Single-residue replacements in an 88-residue minibinder against peptide chain release factor 2 from an unclassified Colwellia

The target is peptide chain release factor 2 from an unclassified Colwellia, and the chain used here may be a single domain of it.

Target sequence: MDDSDLDISICKGEYSHIGSVETGVKITHRATGITVSSLKKKSQYTNKVIAMELLEIELSKRLENNV

Starting binder sequence: MSLEERREEFLREGRKLIGAKDRRARRRAERDLRRHIMRISGLEANIARILVDALASQAARGSPEEKERILRRMADRFIRLVELNRED

Structure prediction before any mutation:
Amino acid sequence: MDDSDLDISICKGEYSHIGSVETGVKITHRATGITVSSLKKKSQYTNKVIAMELLEIELSKRLENNV
Amino acid sequence: MSLEERREEFLREGRKLIGAKDRRARRRAERDLRRHIMRISGLEANIARILVDALASQAARGSPEEKERILRRMADRFIRLVELNRED
Repeated sequence: MDDSDLDISICKGEYSHIGSVETGVKITHRATGITVSSLKKKSQYTNKVIAMELLEIELSKRLENNV
Repeated sequence: MSLEERREEFLREGRKLIGAKDRRARRRAERDLRRHIMRISGLEANIARILVDALASQAARGSPEEKERILRRMADRFIRLVELNRED
């Protein structure tokens, strides 16, 4: 799964008001419309890695349902 | 609790889900696993739901050997999420 398949957005997370940086991450898989987010970590990077993992899990579930 | 202990807990409770004999038992096992995951890991409810729904969906059909492989893969994903959750 590469970046051309994904729409990655930065959004308000649980720590966004502590500094000037938004920390939440939302990822949409363009072909399926499946969207996941991770908002609870202090780091945008950590939220992104968690969101990527969640998307992979959701995509694996979606493929099983289509079979 | 160590990561290995958390992994073994996930496997133990997950075996109840993949071995459920009817829909009522399966729903109960799903709920119990979600609660248990949150208790032993601190992962949020949404993450627990995604993990458990994926396990239930992927292991709905197949041989016992196929279901066990799916369970072990999902346990590895659970541990990866636990590790990522610790980094803050």

Every structure described here is a model, and every stated effect on binding comes from a computed judgement of the interface, not from an experiment.

The first design carries R77M, a replacement on the binder's fourth helix. Predicted affinity is lower, so the starting sequence stays the reference. R77 forms salt bridges with two acidic target residues, E53 and E56, and also rests against target I57. M77 keeps only the contact with I57. Methionine has no charge to offer the two glutamates, and the loss of both salt bridges probably accounts for the decline.

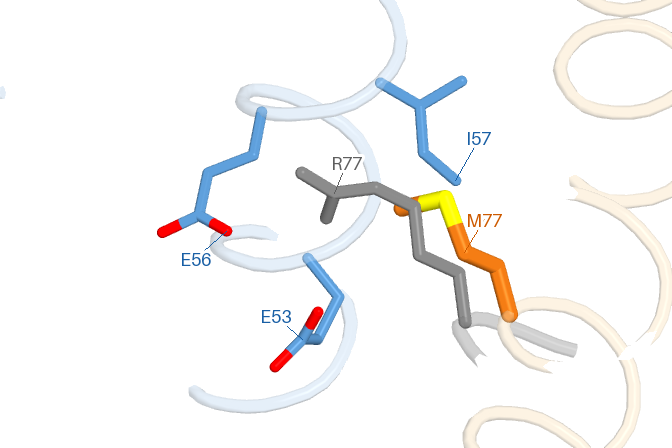
Close-up of R77M, with the old side chain gray, the new one orange and the target's E53, E56 and I57 blue. Only one of the repeated predictions is pictured each time, with dashes for its possible hydrogen bonds; the discussion ignores those that don't recur across predictions.

The next design places a different residue at the same position, R77H. Predicted affinity increases, and R77H becomes the reference. H77 gives up both salt bridges but makes a hydrogen bond to target E53, and it still touches target I57. Unlike methionine, histidine combines a polar group for the glutamate with a ring that can lie against the isoleucine, which may be why it does better than M77. Why it also surpasses an arginine with two salt bridges is not evident from the contacts.

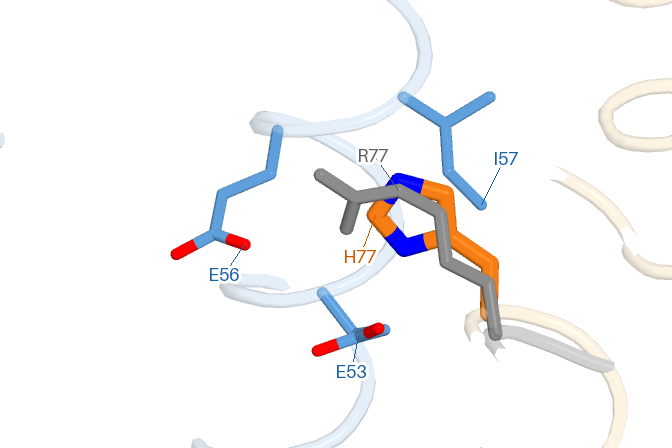
Close-up of R77H, with the target's E53, E56 and I57.

R80L tests another arginine of the fourth helix, one turn further along. The replacement is predicted to weaken binding, and the reference is unchanged. In the starting model R80 both lies against target E53 and forms a salt bridge with it. L80 still lies against E53 but cannot pair with its charge. A nonpolar side chain facing a glutamate is a poor exchange for a basic one, and that is the likely reason for the drop.

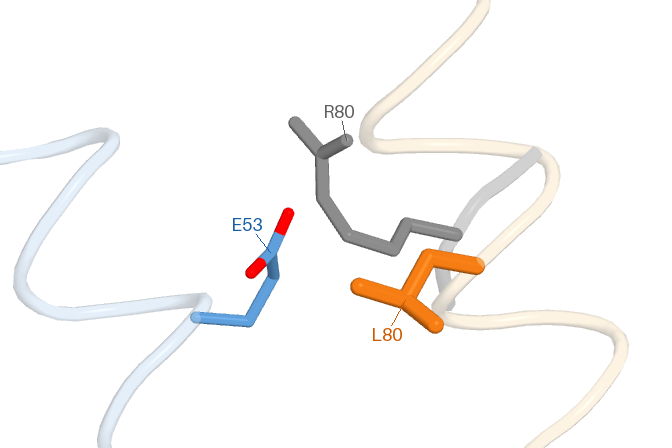
Close-up of R80L, with the target's E53.

N85Q lengthens a side chain near the end of the fourth helix by one carbon while keeping its amide. It is predicted to be harmful, and N85 is retained. N85 holds target K41, in a loop, in two ways: through a hydrogen bond from the binder's backbone and through another from the asparagine side chain. With Q85 only the backbone bond remains. The chemical group is the same, so the extra length probably carries the amide away from a position where it can bond to K41.

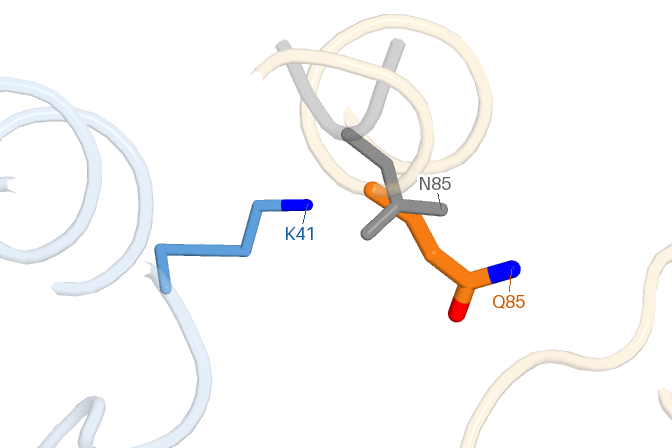
Close-up of N85Q, with the target's K41.

I70V trims one carbon from a nonpolar side chain early in the fourth helix. Predicted affinity is essentially unchanged, and the reference stays as it is. Neither I70 nor V70 has a lasting contact with the target. The two side chains are also close in size and character, so a neutral result is unsurprising.

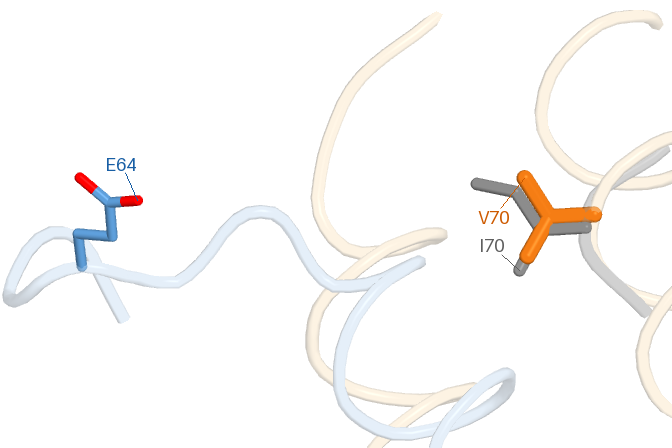
Close-up of I70V, with the target's E64.

Q58M exchanges a polar side chain for a nonpolar one of similar length at the end of the third helix. This replacement is predicted to strengthen binding, and the reference now carries R77H/Q58M. Q58 makes a hydrogen bond to target S60 and lies against target S60, K61 and E64. M58 loses the hydrogen bond yet touches the same three residues. Methionine is flexible and costs little to strip of water, so it may gain more from these contacts than glutamine does, even though the neighbors are polar or charged.

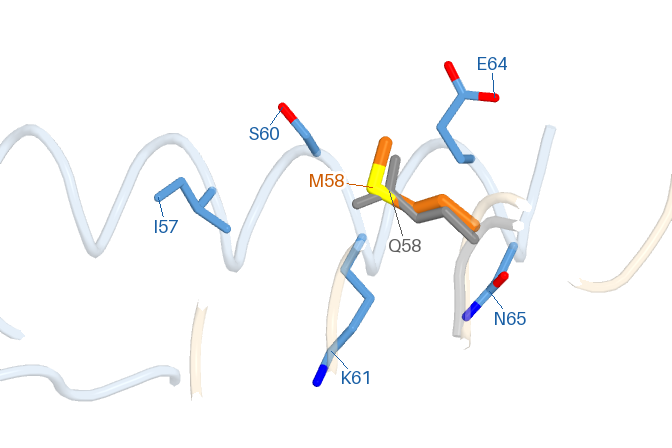
Close-up of Q58M, with the target's I57, S60, K61, E64 and N65.

E66R reverses a charge near the start of the fourth helix. Predicted affinity barely moves, and E66 is kept. E66 has no steady contact with the target, whereas R66 forms a salt bridge with target E64. The new pairing of opposite charges looks favorable on paper but brings no predicted gain. One possibility is that the cost of drying two charged groups offsets the attraction between them.

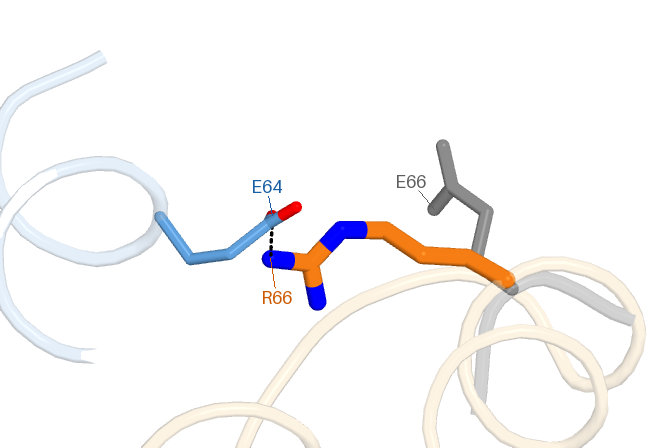
Close-up of E66R, with the target's E64.

L81K puts a charged side chain in place of a nonpolar one in the middle of the fourth helix. Predicted affinity is far lower, a large loss, and L81 remains in the reference. L81 lies against target E53 and L54. For K81 the model settles on no reliable placement, so its contacts cannot be described. Lysine's charge is poorly matched to a nonpolar neighbor such as target L54, and this mismatch is the probable source of the damage.

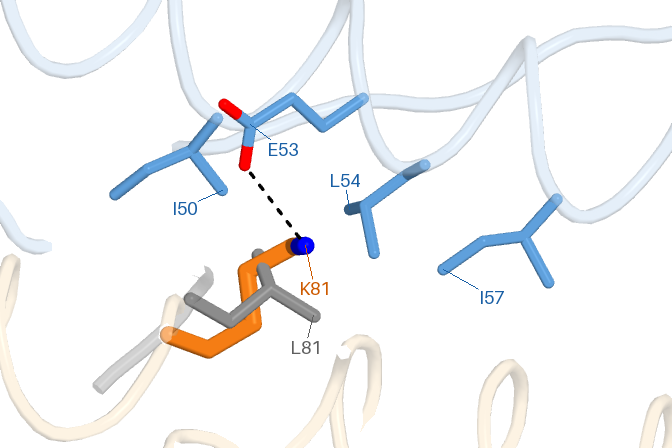
Close-up of L81K, with the target's I50, E53, L54 and I57.

L81I returns to that position with a side chain that is still nonpolar and has the same number of atoms as leucine. It too is predicted to diminish binding, though without the severity of the lysine, and L81 is again kept. I81 touches target E53 but no longer reaches target L54. Elsewhere, the side chain of the binder's N46 gains a hydrogen bond to the backbone of target S37, which evidently does not compensate. Isoleucine branches closer to the backbone than leucine, and this difference in shape may cost the contact with L54.

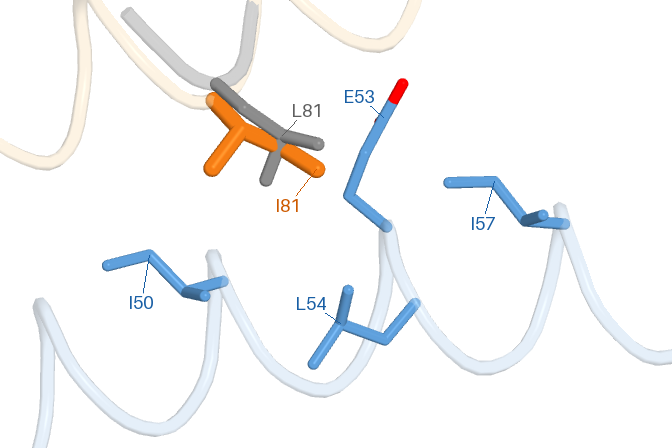
Close-up of L81I, with the target's I50, E53, L54 and I57.

M58I revisits the end of the third helix, replacing the methionine now in the reference. Predicted affinity decreases, and M58 stays. I58 lies against the same target residues as M58, namely S60, K61 and E64, so the list of contacts does not explain the result. Isoleucine is shorter and stiffer than methionine, and it may simply fit less closely against the same surface.

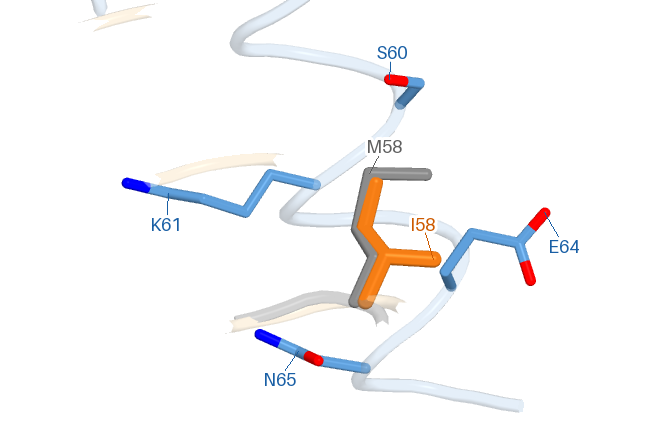
Close-up of M58I, with the target's S60, K61, E64 and N65.

D53P removes an acidic side chain from the third helix and introduces a proline. The change is predicted to be harmless, neither better nor worse than the reference, and it is not carried forward. Both D53 and P53 make only marginal contact with target K61. At a distance, the binder's E44 gains a contact with target S38, and its side chain gains hydrogen bonds to the backbone of target L39 and K40. These additions bring no predicted benefit, and the contacts do not show what cancels them.

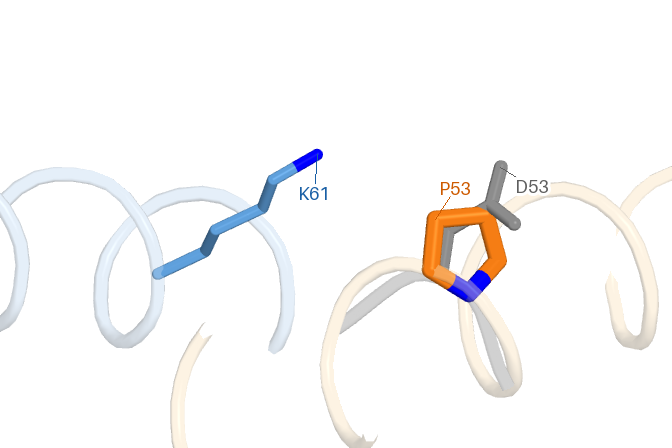
Close-up of D53P, with the target's K61.

E87L replaces an acidic side chain with a nonpolar one close to the binder's C-terminus, at the end of the fourth helix. Predicted affinity is higher, and the reference becomes R77H/Q58M/E87L. E87 has no steady contact with the target, while L87 lies against target T46. Leucine can use the methyl group of the threonine, which a charged glutamate is less suited to do, and this added nonpolar contact is a reasonable explanation for the gain.

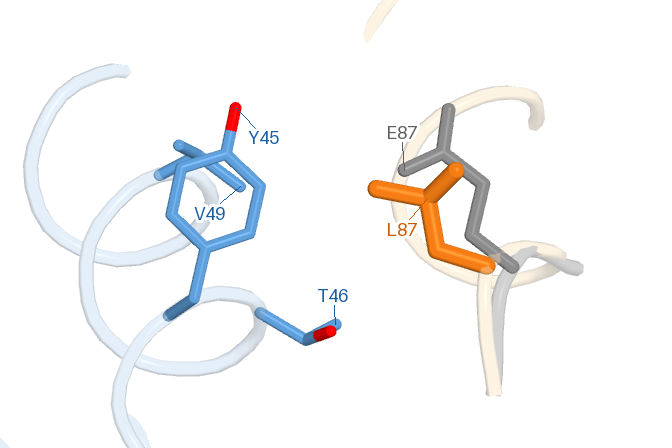
Close-up of E87L, with the target's Y45, T46 and V49.

E30M makes a similar exchange, acidic for nonpolar, on the second helix. Predicted affinity is about the same, and E30 is retained. Neither side chain has a steady contact with the target. With nothing nearby on the target to meet it, the methionine has little means of altering the interface directly.

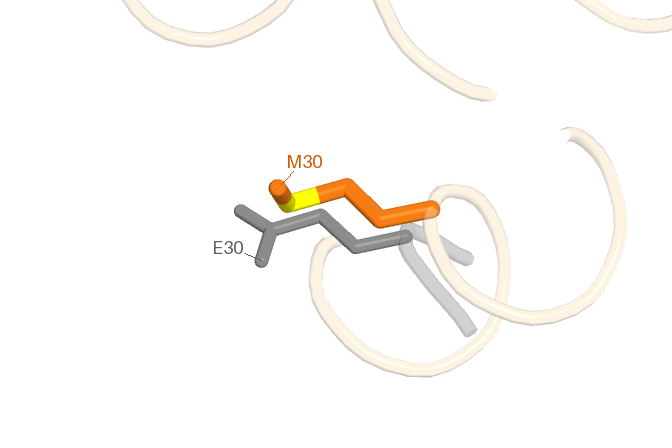
Close-up of E30M, where no target residue lies close enough to be drawn.

A54Q enlarges a small side chain on the third helix. It is predicted to be harmful, and the alanine is kept. A54 lies against target K61. Q54 turns instead to target I57 and E58, and makes a hydrogen bond to E58. The neighboring binder residue S57 changes as well: it loses its contact with target K61 and its hydrogen bond to target N65, and gains a hydrogen bond to K61. The larger side chain apparently disturbs an arrangement that suits alanine, and its own new bond does not repay the cost.

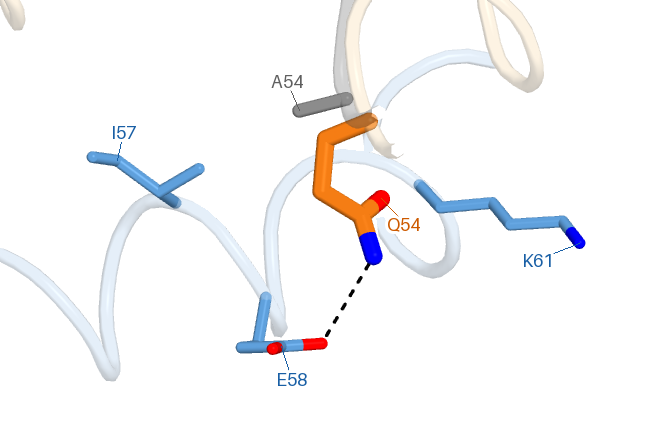
Close-up of A54Q, with the target's I57, E58 and K61.

L87T returns to the end of the fourth helix, with a smaller and partly polar side chain. Predicted affinity is lower, and L87 stays in the reference. L87 lies against target T46, but T87 scarcely reaches it. Two other binder residues shift: R73 loses its salt bridge with target E64, and H77 gains a contact with target E56. The shorter side chain at position 87 is a likely contributor, although the loss at R73 could matter too.

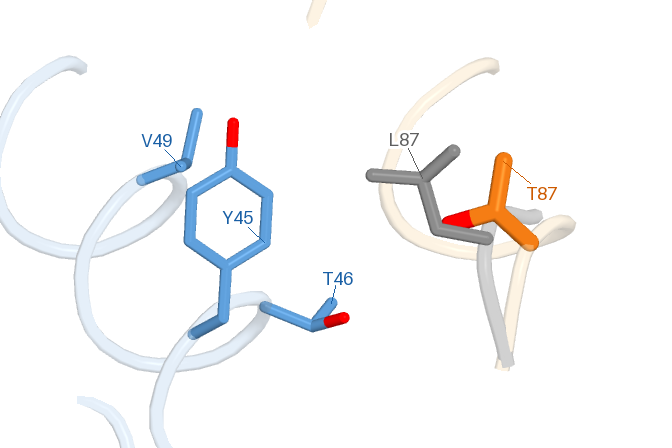
Close-up of L87T, with the target's Y45, T46 and V49.

G62K adds a long basic side chain to the loop between the third and fourth helices. Predicted affinity stays level, and G62 is kept. G62 has no steady contact with the target, while K62 lies against target E64 and forms a salt bridge with it. Meanwhile R73 gives up its own salt bridge with E64 and gains a hydrogen bond to target S60. I50 loses its contact with target E58, A54 loses its contact with target K61, and E66 now sits near the like charge of E64. The new salt bridge seems largely to replace an old one, which fits the neutral outcome.

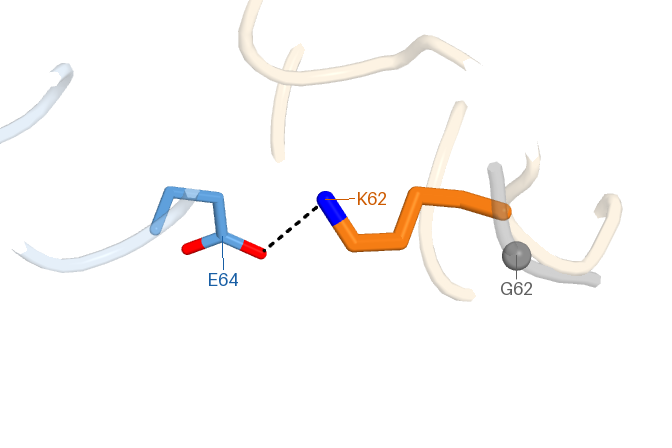
Close-up of G62K, with the target's E64.

M74F introduces an aromatic ring on the fourth helix. The replacement is predicted to weaken binding, and M74 remains. M74 makes only slight contact with target I57, and F74 lies firmly against it. At the same time, the binder's I50 and L51 both lose their contacts with I57. The bulkier ring probably takes up space that the two smaller side chains were sharing, so one contact is gained at the expense of two.

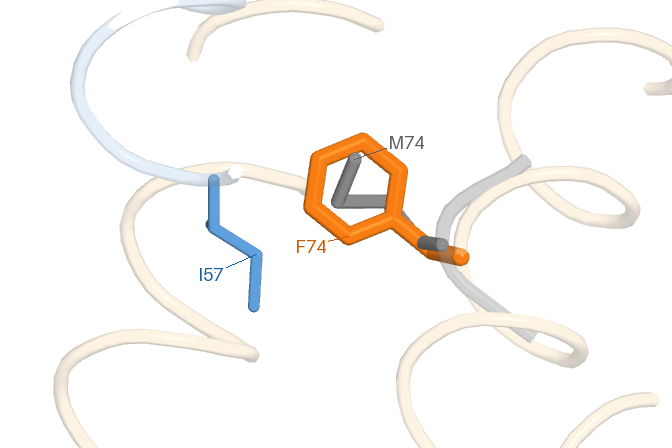
Close-up of M74F, with the target's I57.

E66R is tried once more, this time in the reference that also contains E87L. Predicted affinity is again about the same, and the replacement is not adopted. As before, E66 has no steady contact and R66 forms a salt bridge with target E64. In the present reference R73 already pairs with E64, so a second basic partner may add little.

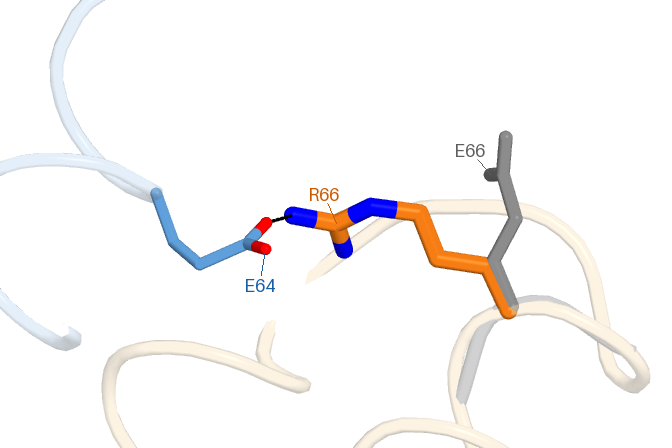
Close-up of the second E66R, with the target's E64.

The best design overall is therefore R77H/Q58M/E87L, whose predicted affinity is far higher than that of the starting sequence.

Final binder sequence: MSLEERREEFLREGRKLIGAKDRRARRRAERDLRRHIMRISGLEANIARILVDALASMAARGSPEEKERILRRMADHFIRLVELNRLD

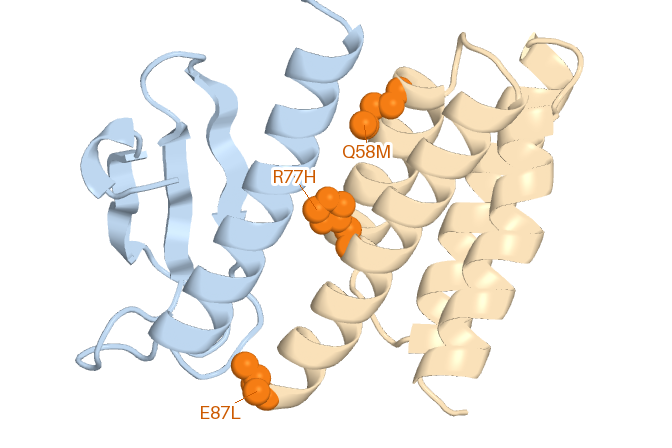
The whole final complex, with the target pale blue, the binder pale orange and the side chains that differ from the start as orange spheres.

Taken together, the predictions favor a binder that meets the target's helical surface with well-fitted nonpolar side chains and places polar groups only where they have a definite partner. Position 81 is the most sensitive of those tested. It wants leucine, which reaches target E53 and L54; isoleucine is worse and lysine much worse. Position 58 favors methionine over both glutamine and isoleucine, so a long, flexible, nonpolar side chain appears to suit the surface formed by target S60, K61 and E64. Position 87 favors leucine against target T46, over glutamate and threonine.

Near the acidic residues of the target, polar character matters. Position 77 does best with histidine, which bonds to target E53 and touches target I57, then arginine, with methionine behind. Position 80 favors arginine over leucine beside E53, although in the final model the arginine only lies against that glutamate, without a salt bridge. Position 85 needs asparagine, whose side chain bonds to target K41 where the longer glutamine does not.

Extra bulk is best avoided where the binder is already closely packed. Alanine is preferred to glutamine at position 54, and methionine to phenylalanine at position 74; in both cases neighboring contacts were lost along with the change. Additional basic residues aimed at target E64, from positions 62 or 66, form salt bridges but bring no predicted gain. Other residues, among them I47, I50, L84 and D88, also touch the target in the final model, but none was replaced, so their importance is suggested by their contacts alone.